Mutating a nanobody against a DUF4258 domain-containing protein

The target is a DUF4258 domain-containing protein: MGNRKQQIHKLISAAINTRTFNFTAHAVTQSQHRCLVSEDIFYSVLKGSVLEEQQDLNRAPKFIVSGRTEFGMRLETVWAYNERNGWATLISLFSPDTNPWNKSHIRRR

The starting nanobody is: QLQLVESGGGLVQAGGSMRLSCAASRNIFTDEVGWHRQAPGKQRELVAKILLKTPTYADSVKGRFTISRDNTKNTVYLQMNSLKVEDTAVYYCAAEDLIEDRYYWGQGTQVTVSS

This is the structural model for those sequences.
């Protein structure tokens, strides 16, 4: 039996495969600031893994996927997954190497 | 499950060109798909592979071969230019299902480059 992180990784990856995903306006802005196209993000997810699940008592849980782009940039992407319809939402992203205070994986809301 | 069917092989003169096709039986958007080749008496070797829009090539074919994909047809292509006798081999399509960690192979297509 796979663990929950592996299961969620498969679900998000499957949503990418079937194109049942969307990006928030915030995530689009973050990708543009880093000169990332959607394929860079998909690559980092497909070759990466779920690092962390963050619970939110008022909203669906968030999943942090850690990976690298094809050109070697470390990328952490934050996803929600809707179990009812199978859609994955990219909420935000960042590169841990370029943020001076985020070498830890602990996030504030 | 994934079935892969290669086509486009045959006989070609050195310096010539040839295009191989690999048709997949399902959506391969998130699969890493590519070509391997095996010459007589040699081990099978990677030629080229592609994940999303990102290709990877063996050094021996860089600048001569181009891998591409058409996701609307679930098909991956290998355009082979400036062919050499050393390119003579059976070419196999292979796909890695990155979600389920499974690997699939086609039956292969013969490419023969004559001098």
């Amino acid at each position: 039996m796979g663990n929950r992180k592996q299961q969620i990784h498969k679900l998000i990856s499957a949503a990418i495969n079937t194109r049942t995903f969307n990006f928030t306006a915030h995530a689009v802005t973050q990708s543009q600031h880093r000169c990332l196209v959607s394929e860079d993000i998909f690559y980092s997810v497909l070759k990466g893994s779920v690092l962390e699940e963050q619970q939110d008592l008022n909203r669906a849980p968030k999943f942090i996927v850690s990976g690298r782009t094809e050109f070697g940039m470390r990328l952490e992407t934050v996803w929600a997954y809707n179990e009812r319809n199978g859609w994955a939402t990219l909420i935000s992203l960042f590169s841990p190497d370029t943020n001076p205070w985020n070498k830890s994986h602990i996030r504030r809301r | 499950q994934l079935q892969l069917v290669e086509s486009g092989g045959g006989l070609v003169q050195a310096g010539g060109s040839m295009r191989l096709s690999c048709a997949a039986s399902r959506n391969i958007f998130t699969d890493e798909v590519g070509w391997h080749r095996q010459a007589p008496g040699k081990q099978r070797e990677l030629v080229a592979k592609i994940l999303l829009k990102t290709p990877t090539y063996a050094d021996s074919v860089k600048g001569r071969f181009t891998i591409s994909r058409d996701n609307t047809k679930n098909t991956v292509y290998l355009q082979m230019n400036s062919l050499k006798v050393e390119d003579t081999a059976v070419y196999y399509c292979a796909a890695e299902d990155l979600i389920e960690d499974r690997y699939y192979w086609g039956q292969g297509t013969q490419v023969t480059v004559s001098s």

The site is mostly helical. The target offers a hydrophobic patch of Ile16, Phe42, Tyr43 and Leu46, bordered by Asn17 and the charged Lys10, Arg19, Glu39, Asp40, Lys47 and Glu70. The nanobody's CDR1 lies over target Ile16 and Asn17, CDR2 follows the stretch from Glu39 to Lys47, and CDR3 reaches Lys10, Ser13 and Ala14.

Numbering is sequential along each chain, not by an antibody scheme. Mutated residues are always the nanobody's, and their contact partners the target's. All structures and effects on binding are computed, not measured, and reflect how a structure prediction model judges the interface. Each trial is compared with the parent sequence, the best design so far.

Trial 1 makes Ile28Val and Phe29Arg in CDR1. Ile28 only grazes Asn17, while Phe29 rests against Ile16, Asn17, Arg19 and Phe42. The variant ranks far lower and has no reliable pose. Probably arginine replaces the ring's packing poorly and brings a positive charge too near target Arg19.

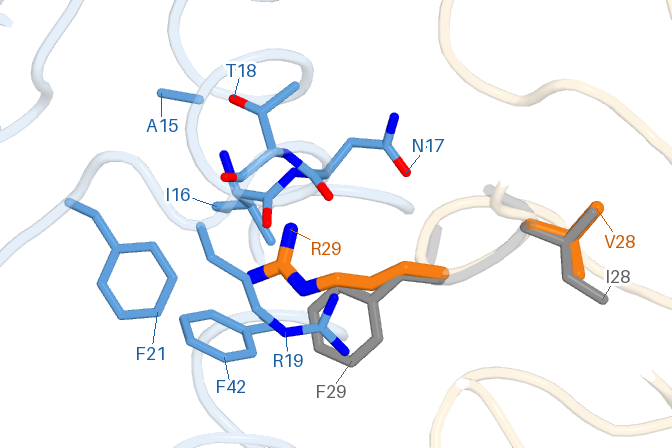
Phe29Arg and Ile28Val, with old side chains in gray, new ones in orange, and target residues including Ile16, Asn17, Arg19 and Phe42 in blue. These views use one predicted model apiece and draw its polar contacts as dashes; some don't hold up in repeat predictions, and the text doesn't count them.

Trial 2 pairs Glu32Pro in CDR1 with Ile99Phe in CDR3. Glu32 forms a salt bridge with Lys47, and Ile99 lies on Lys10, Ser13 and Ala14. The pair is predicted to impair binding severely. Proline cannot keep the bridge, and phenylalanine may be too bulky against the helix; either could be responsible.

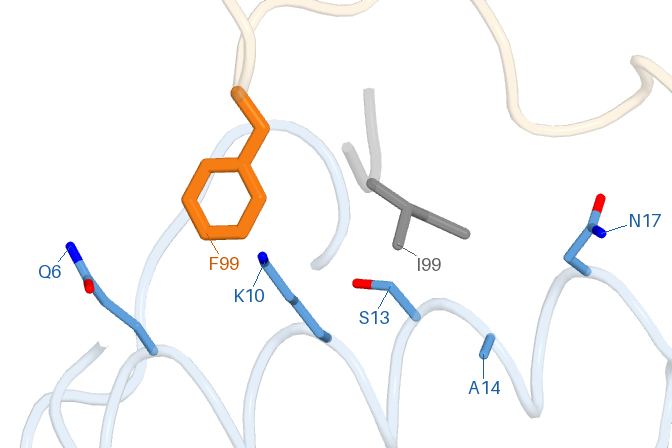
Ile99Phe beside target Lys10, Ser13 and Ala14.

Trial 3, Ile28Glu with Phe29Asn, again changes the residue brushing Asn17 and the ring against Ile16 and Phe42. It ranks far lower. A small amide likely leaves those hydrophobic residues poorly covered, though the new glutamate may also cost something.

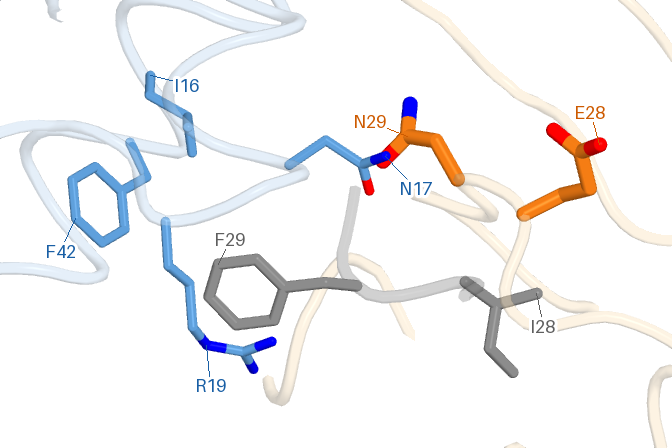
Phe29Asn and Ile28Glu near target Ile16, Asn17, Arg19 and Phe42.

Trial 4 moves to CDR2 with Leu51Val and Leu52Phe. Leu51 touches Tyr43 and Lys47, and Leu52 sits among Glu39, Phe42, Tyr43 and Leu46. The result ranks well below the parent sequence, with no trustworthy placement. Shortening one side chain while enlarging its neighbor may spoil their joint fit around Tyr43.

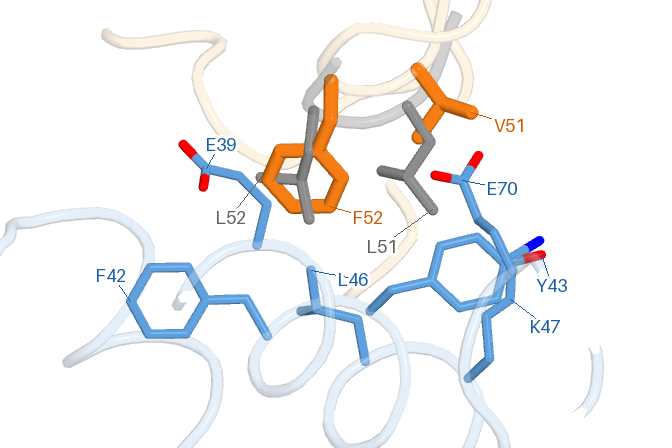
Leu52Phe and Leu51Val with target Phe42, Tyr43, Leu46 and Lys47.

Trial 5 combines Phe29Asn and Leu52Lys, replacing two residues that both contact Phe42. A large loss of binding is predicted. An amide and a charged amine are presumably poor partners for a patch that favors burying nonpolar surface.

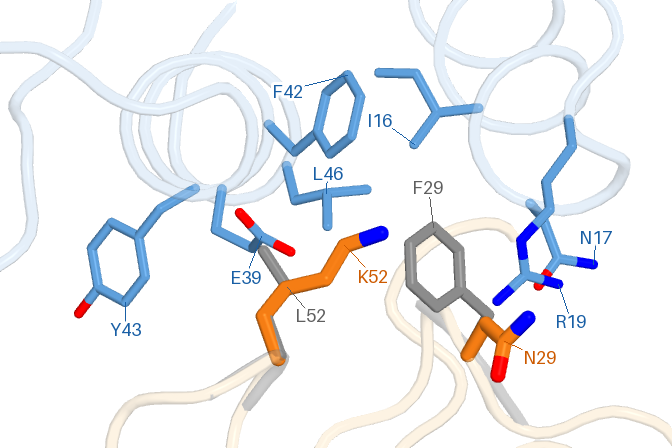
Leu52Lys and Phe29Asn around target Ile16, Phe42, Tyr43 and Leu46.

Trial 6 makes Asn27Glu, Phe29His, Thr30Ala and Glu32Asp. Besides the ring and the bridge to Lys47, this involves Asn27 and Thr30, which both hydrogen-bond to Asn17; Thr30 also touches Ile16 and Leu46. The design ranks far lower. Disrupted bonding around Asn17 is one plausible cause among several.

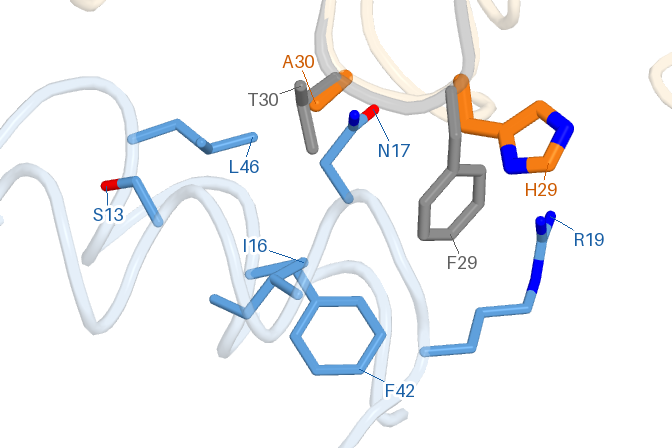
Thr30Ala and Phe29His near target Ile16, Asn17, Phe42 and Leu46.

Trial 7 brings Thr30Leu, Glu32Asp, Lys53Phe and Thr54Phe. The first two alter the partners of Asn17 and Lys47, while in CDR2 Lys53 leans on Glu39 and Thr54 on Glu70. Together they are predicted to impair binding greatly. Leucine lacks threonine's hydroxyl, and two phenyl rings probably suit the acidic rim badly.

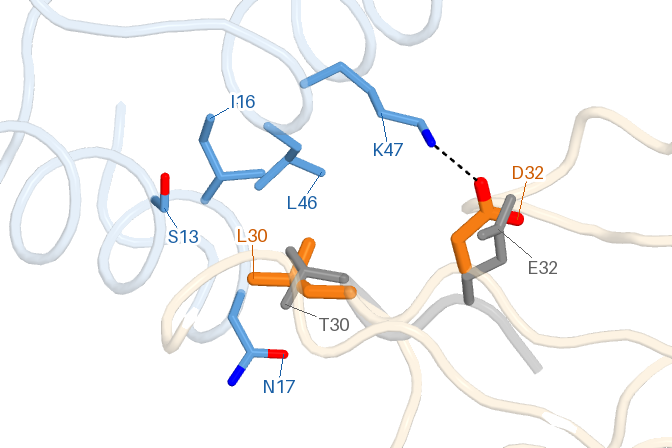
Thr30Leu and Glu32Asp with target Ile16, Asn17, Leu46 and Lys47.

Trial 8 tries Phe29Tyr, Glu32Asp, Lys53Gln and Thr54Leu, at positions facing Ile16, Lys47, Glu39 and Glu70 respectively. It ranks far lower, and no dependable contacts emerge to explain why. The shorter aspartate might struggle to reach Lys47, or leucine might crowd Glu70.

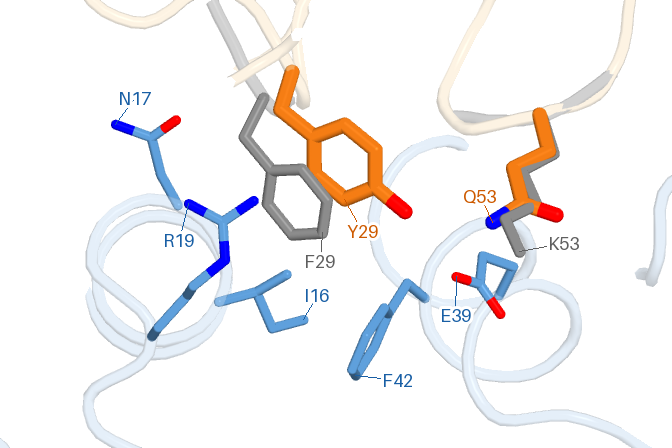
Phe29Tyr and Lys53Gln near target Ile16, Arg19, Glu39 and Phe42.

Trial 9 makes Phe29Tyr, Lys53Arg, Thr54Ala and Pro55Thr. The first three old residues face Ile16, Glu39 and Glu70, and Pro55 has no consistent contact. This variant ranks far higher and becomes the parent sequence, with all four mutations carried forward. Tyr29 keeps Ile16 and Arg19 and exchanges its contacts with Asn17 and Phe42 for packing and a hydrogen bond with Glu39. Arg53 lies along Val37 and Glu39, makes a backbone hydrogen bond to Glu39, and forms a salt bridge with Asp40. Ala54 fits against Tyr43 and Glu70, which Thr55 just brushes. Better pairing with the acidic rim probably explains the gain, but no single mutation can take the credit, and trial 8 shows that Tyr29 does not guarantee it.

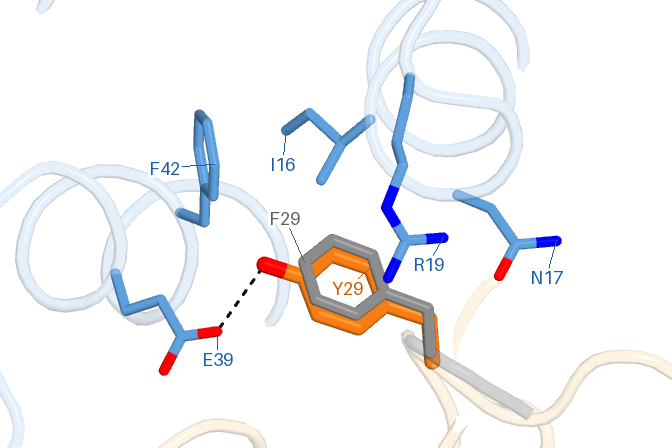
Phe29Tyr among target Ile16, Arg19, Glu39 and Phe42.

Trial 10 spans all three loops with Thr30Tyr, Leu51Glu, Ala54His and Ile99Val. Thr30 holds Asn17, Leu51 and Ala54 touch Tyr43, and Ile99 covers Ser13 and Ala14. It ranks far below the new parent sequence. Rings may not fit where small residues sat, and glutamate puts a charge where leucine packed.

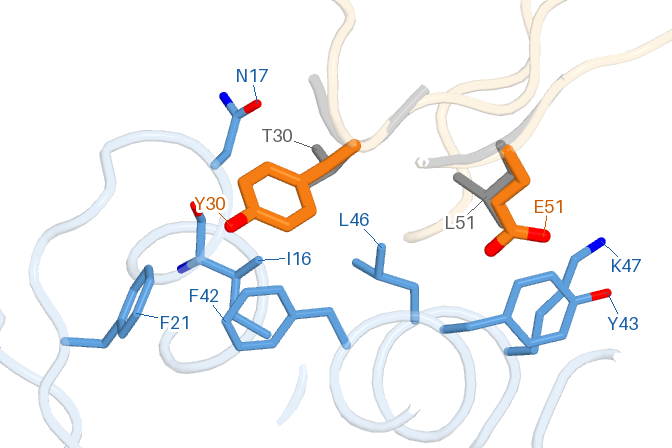
Thr30Tyr and Leu51Glu with target Asn17, Tyr43, Leu46 and Lys47.

Trial 11 joins Thr30Phe, at the contact with Asn17, to Glu100Thr in CDR3, where the glutamate forms a salt bridge with Lys10. The prediction is much weaker binding. The loss of both a hydrogen-bonding hydroxyl at position 30 and a charge pair is a likely reason.

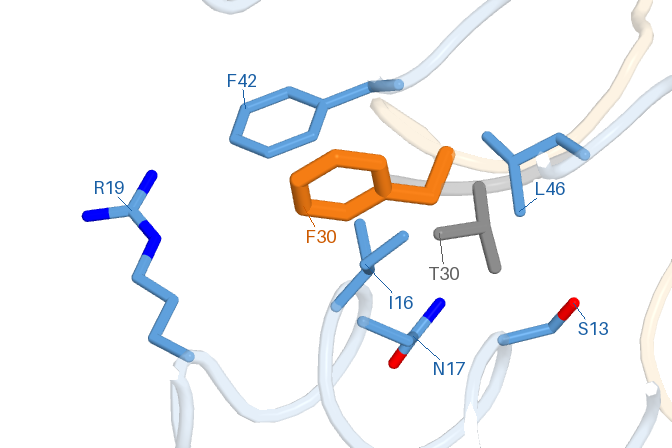
Thr30Phe beside target Ile16, Asn17, Phe42 and Leu46.

Trial 12 couples Thr30Phe with Arg53Phe, replacing the partners of Asn17 and Asp40. It too ranks far lower. Since nanobody Glu100 is intact here, suspicion falls on the shared Thr30Phe, although removing the arginine could also matter.

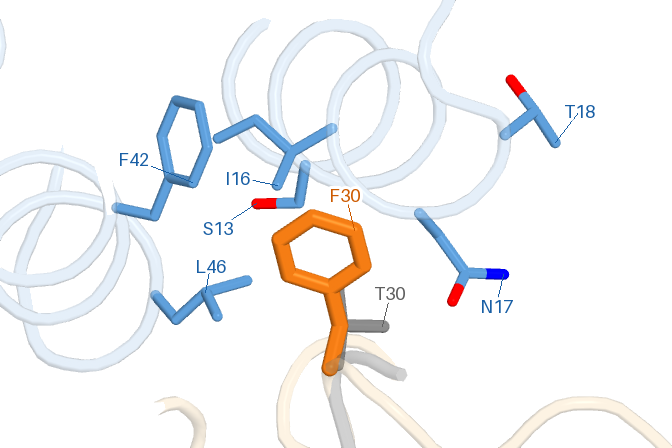
Thr30Phe with target Ser13, Ile16, Asn17 and Leu46.

Trial 13 makes Leu52Phe and Arg53Gln. Leu52 occupies the surface formed by Glu39, Phe42, Tyr43 and Leu46, and Arg53 contacts Val37, Glu39 and Asp40. The pair is predicted to improve binding, and both mutations enter the parent sequence. Phe52 meets the same residues as leucine did, perhaps covering them more fully. Gln53 gives up the arginine's contacts for a hydrogen bond to Asp40, and nanobody Leu51 loses touch with Lys47, so the contacts alone do not explain the gain. Leu52Phe also appeared in trial 4, which suggests that the trouble there lay with Leu51Val or with the earlier sequence around it.

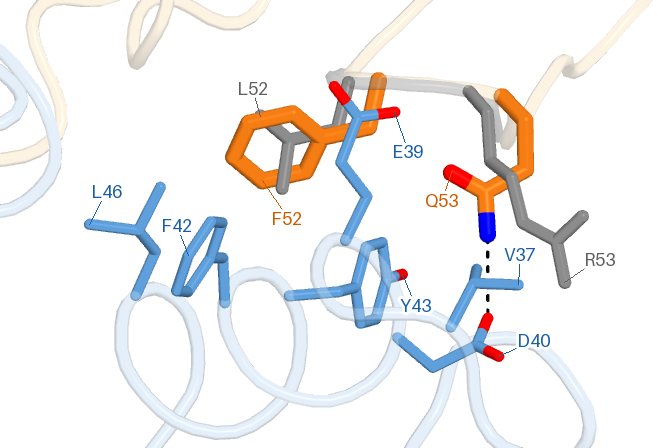
Leu52Phe and Arg53Gln with target Glu39, Asp40, Phe42, Tyr43 and Leu46.

Trial 14 introduces Asn27His, Tyr29Met, Gln53Tyr and Ala54Glu. The first three old residues hydrogen-bond to Asn17, Glu39 and Asp40 respectively, and Ala54 adjoins Tyr43 and Glu70. The variant ranks far lower. Those bonds are all put at risk, and the new glutamate may repel Glu70.

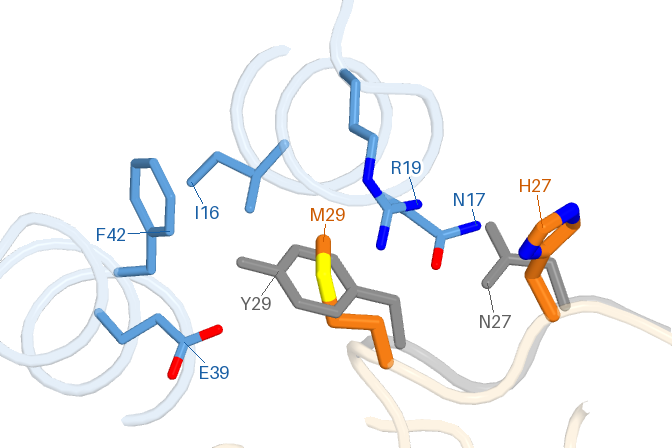
Tyr29Met and Asn27His near target Ile16, Asn17, Arg19 and Glu39.

Trial 15 combines the reversions Tyr29Phe and Phe52Leu, both at contacts with Glu39, with Thr30Ile and Glu32Asp, opposite Asn17 and Lys47. Predicted binding falls sharply. Both restored residues supported a pose in the starting design, so the absence of a credible one here points more toward Ile30 or Asp32.

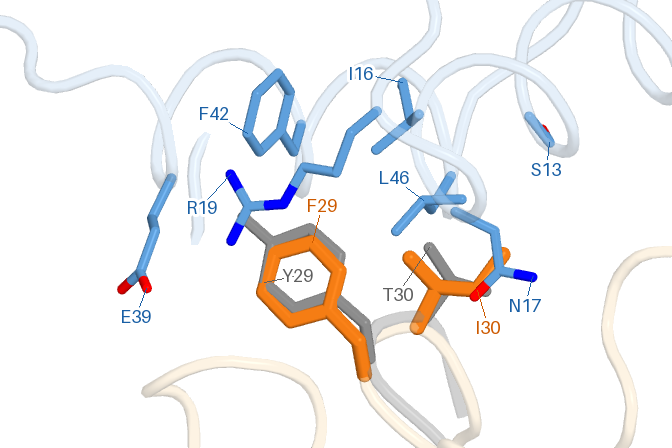
Thr30Ile and Tyr29Phe with target Ile16, Asn17, Glu39 and Leu46.

Trial 16 makes Thr30Phe and Ala54Arg, where threonine sits on Ile16, Asn17 and Leu46, and alanine on Tyr43 and Glu70. It ranks far lower. Arginine could in principle pair with Glu70, but either large side chain may simply lack room.

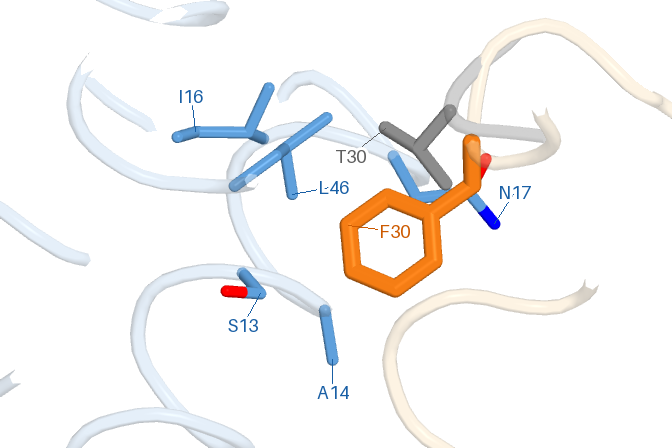
Thr30Phe near target Ser13, Ala14, Ile16, Asn17 and Leu46.

Trial 17, Tyr29Phe with Thr30Asp, changes the residues hydrogen-bonded to Glu39 and Asn17. The combination is predicted to impair binding heavily. Phenylalanine cannot make tyrosine's bond, and aspartate, though small and polar, probably pays for placing a charge beside Ile16 and Leu46.

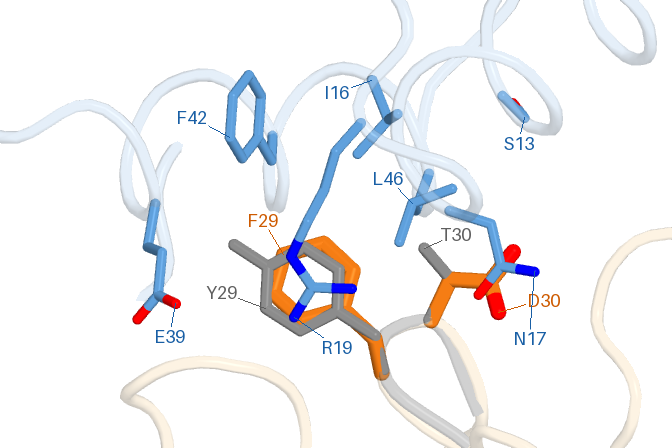
Thr30Asp and Tyr29Phe beside target Ile16, Asn17, Glu39 and Leu46.

Trial 18 makes Tyr29Phe, Thr30Val, Glu32Asp and Glu100Asp, at the polar links to Glu39, Asn17, Lys47 and Lys10. It ranks far lower. Each mutation is conservative, removing a hydroxyl or shortening an acid, which suggests that similar shape and charge are not enough without the hydrogen bonds and the reach.

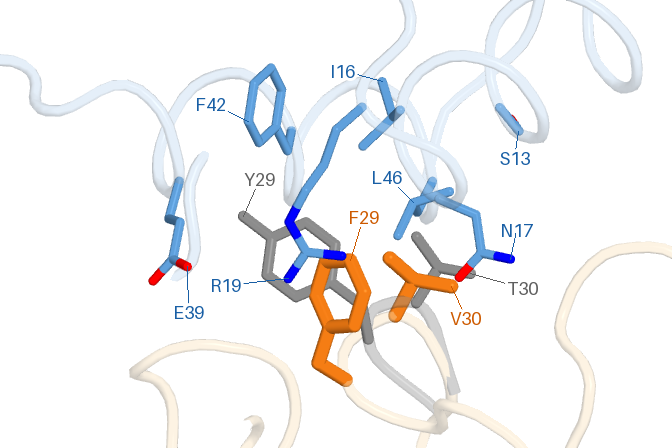
Thr30Val and Tyr29Phe among target Ile16, Asn17, Glu39 and Leu46.

The best design overall comes from trial 13 and ranks far higher than the start: QLQLVESGGGLVQAGGSMRLSCAASRNIYTDEVGWHRQAPGKQRELVAKILFQATTYADSVKGRFTISRDNTKNTVYLQMNSLKVEDTAVYYCAAEDLIEDRYYWGQGTQVTVSS

It carries Phe29Tyr, Leu52Phe, Lys53Gln, Thr54Ala and Pro55Thr. Its interface is confidently predicted and also places nanobody Leu98 against target Leu46.

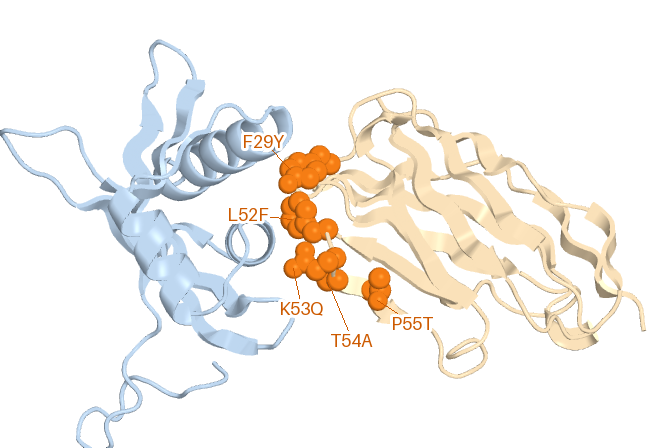
The whole final complex, with the target in pale blue, the nanobody in pale orange, and side chains that differ from the start as orange spheres.

The predictions favor a binder that covers the hydrophobic patch and pairs with its polar border. For the patch, that means an aromatic residue at nanobody position 29, with tyrosine also reaching target Glu39, leucine at 51, and a large hydrophobe at 52, phenylalanine in the best design. Nanobody Leu98 and Ile99 extend the packing. On the border, they favor Asn27 and Thr30 holding target Asn17, glutamates at 32 and 100 reaching target Lys47 and Lys10, glutamine or arginine at 53 for target Asp40, and a small residue at 54.

They disfavor charged or small polar side chains on the patch at 29, 51 and 52, rings at 53, bulk at 54, shortened glutamates, and replacement of Thr30, since every variant lacking it ranks far lower. Because the mutations always come in groups, these preferences are inferred from combinations rather than established one residue at a time.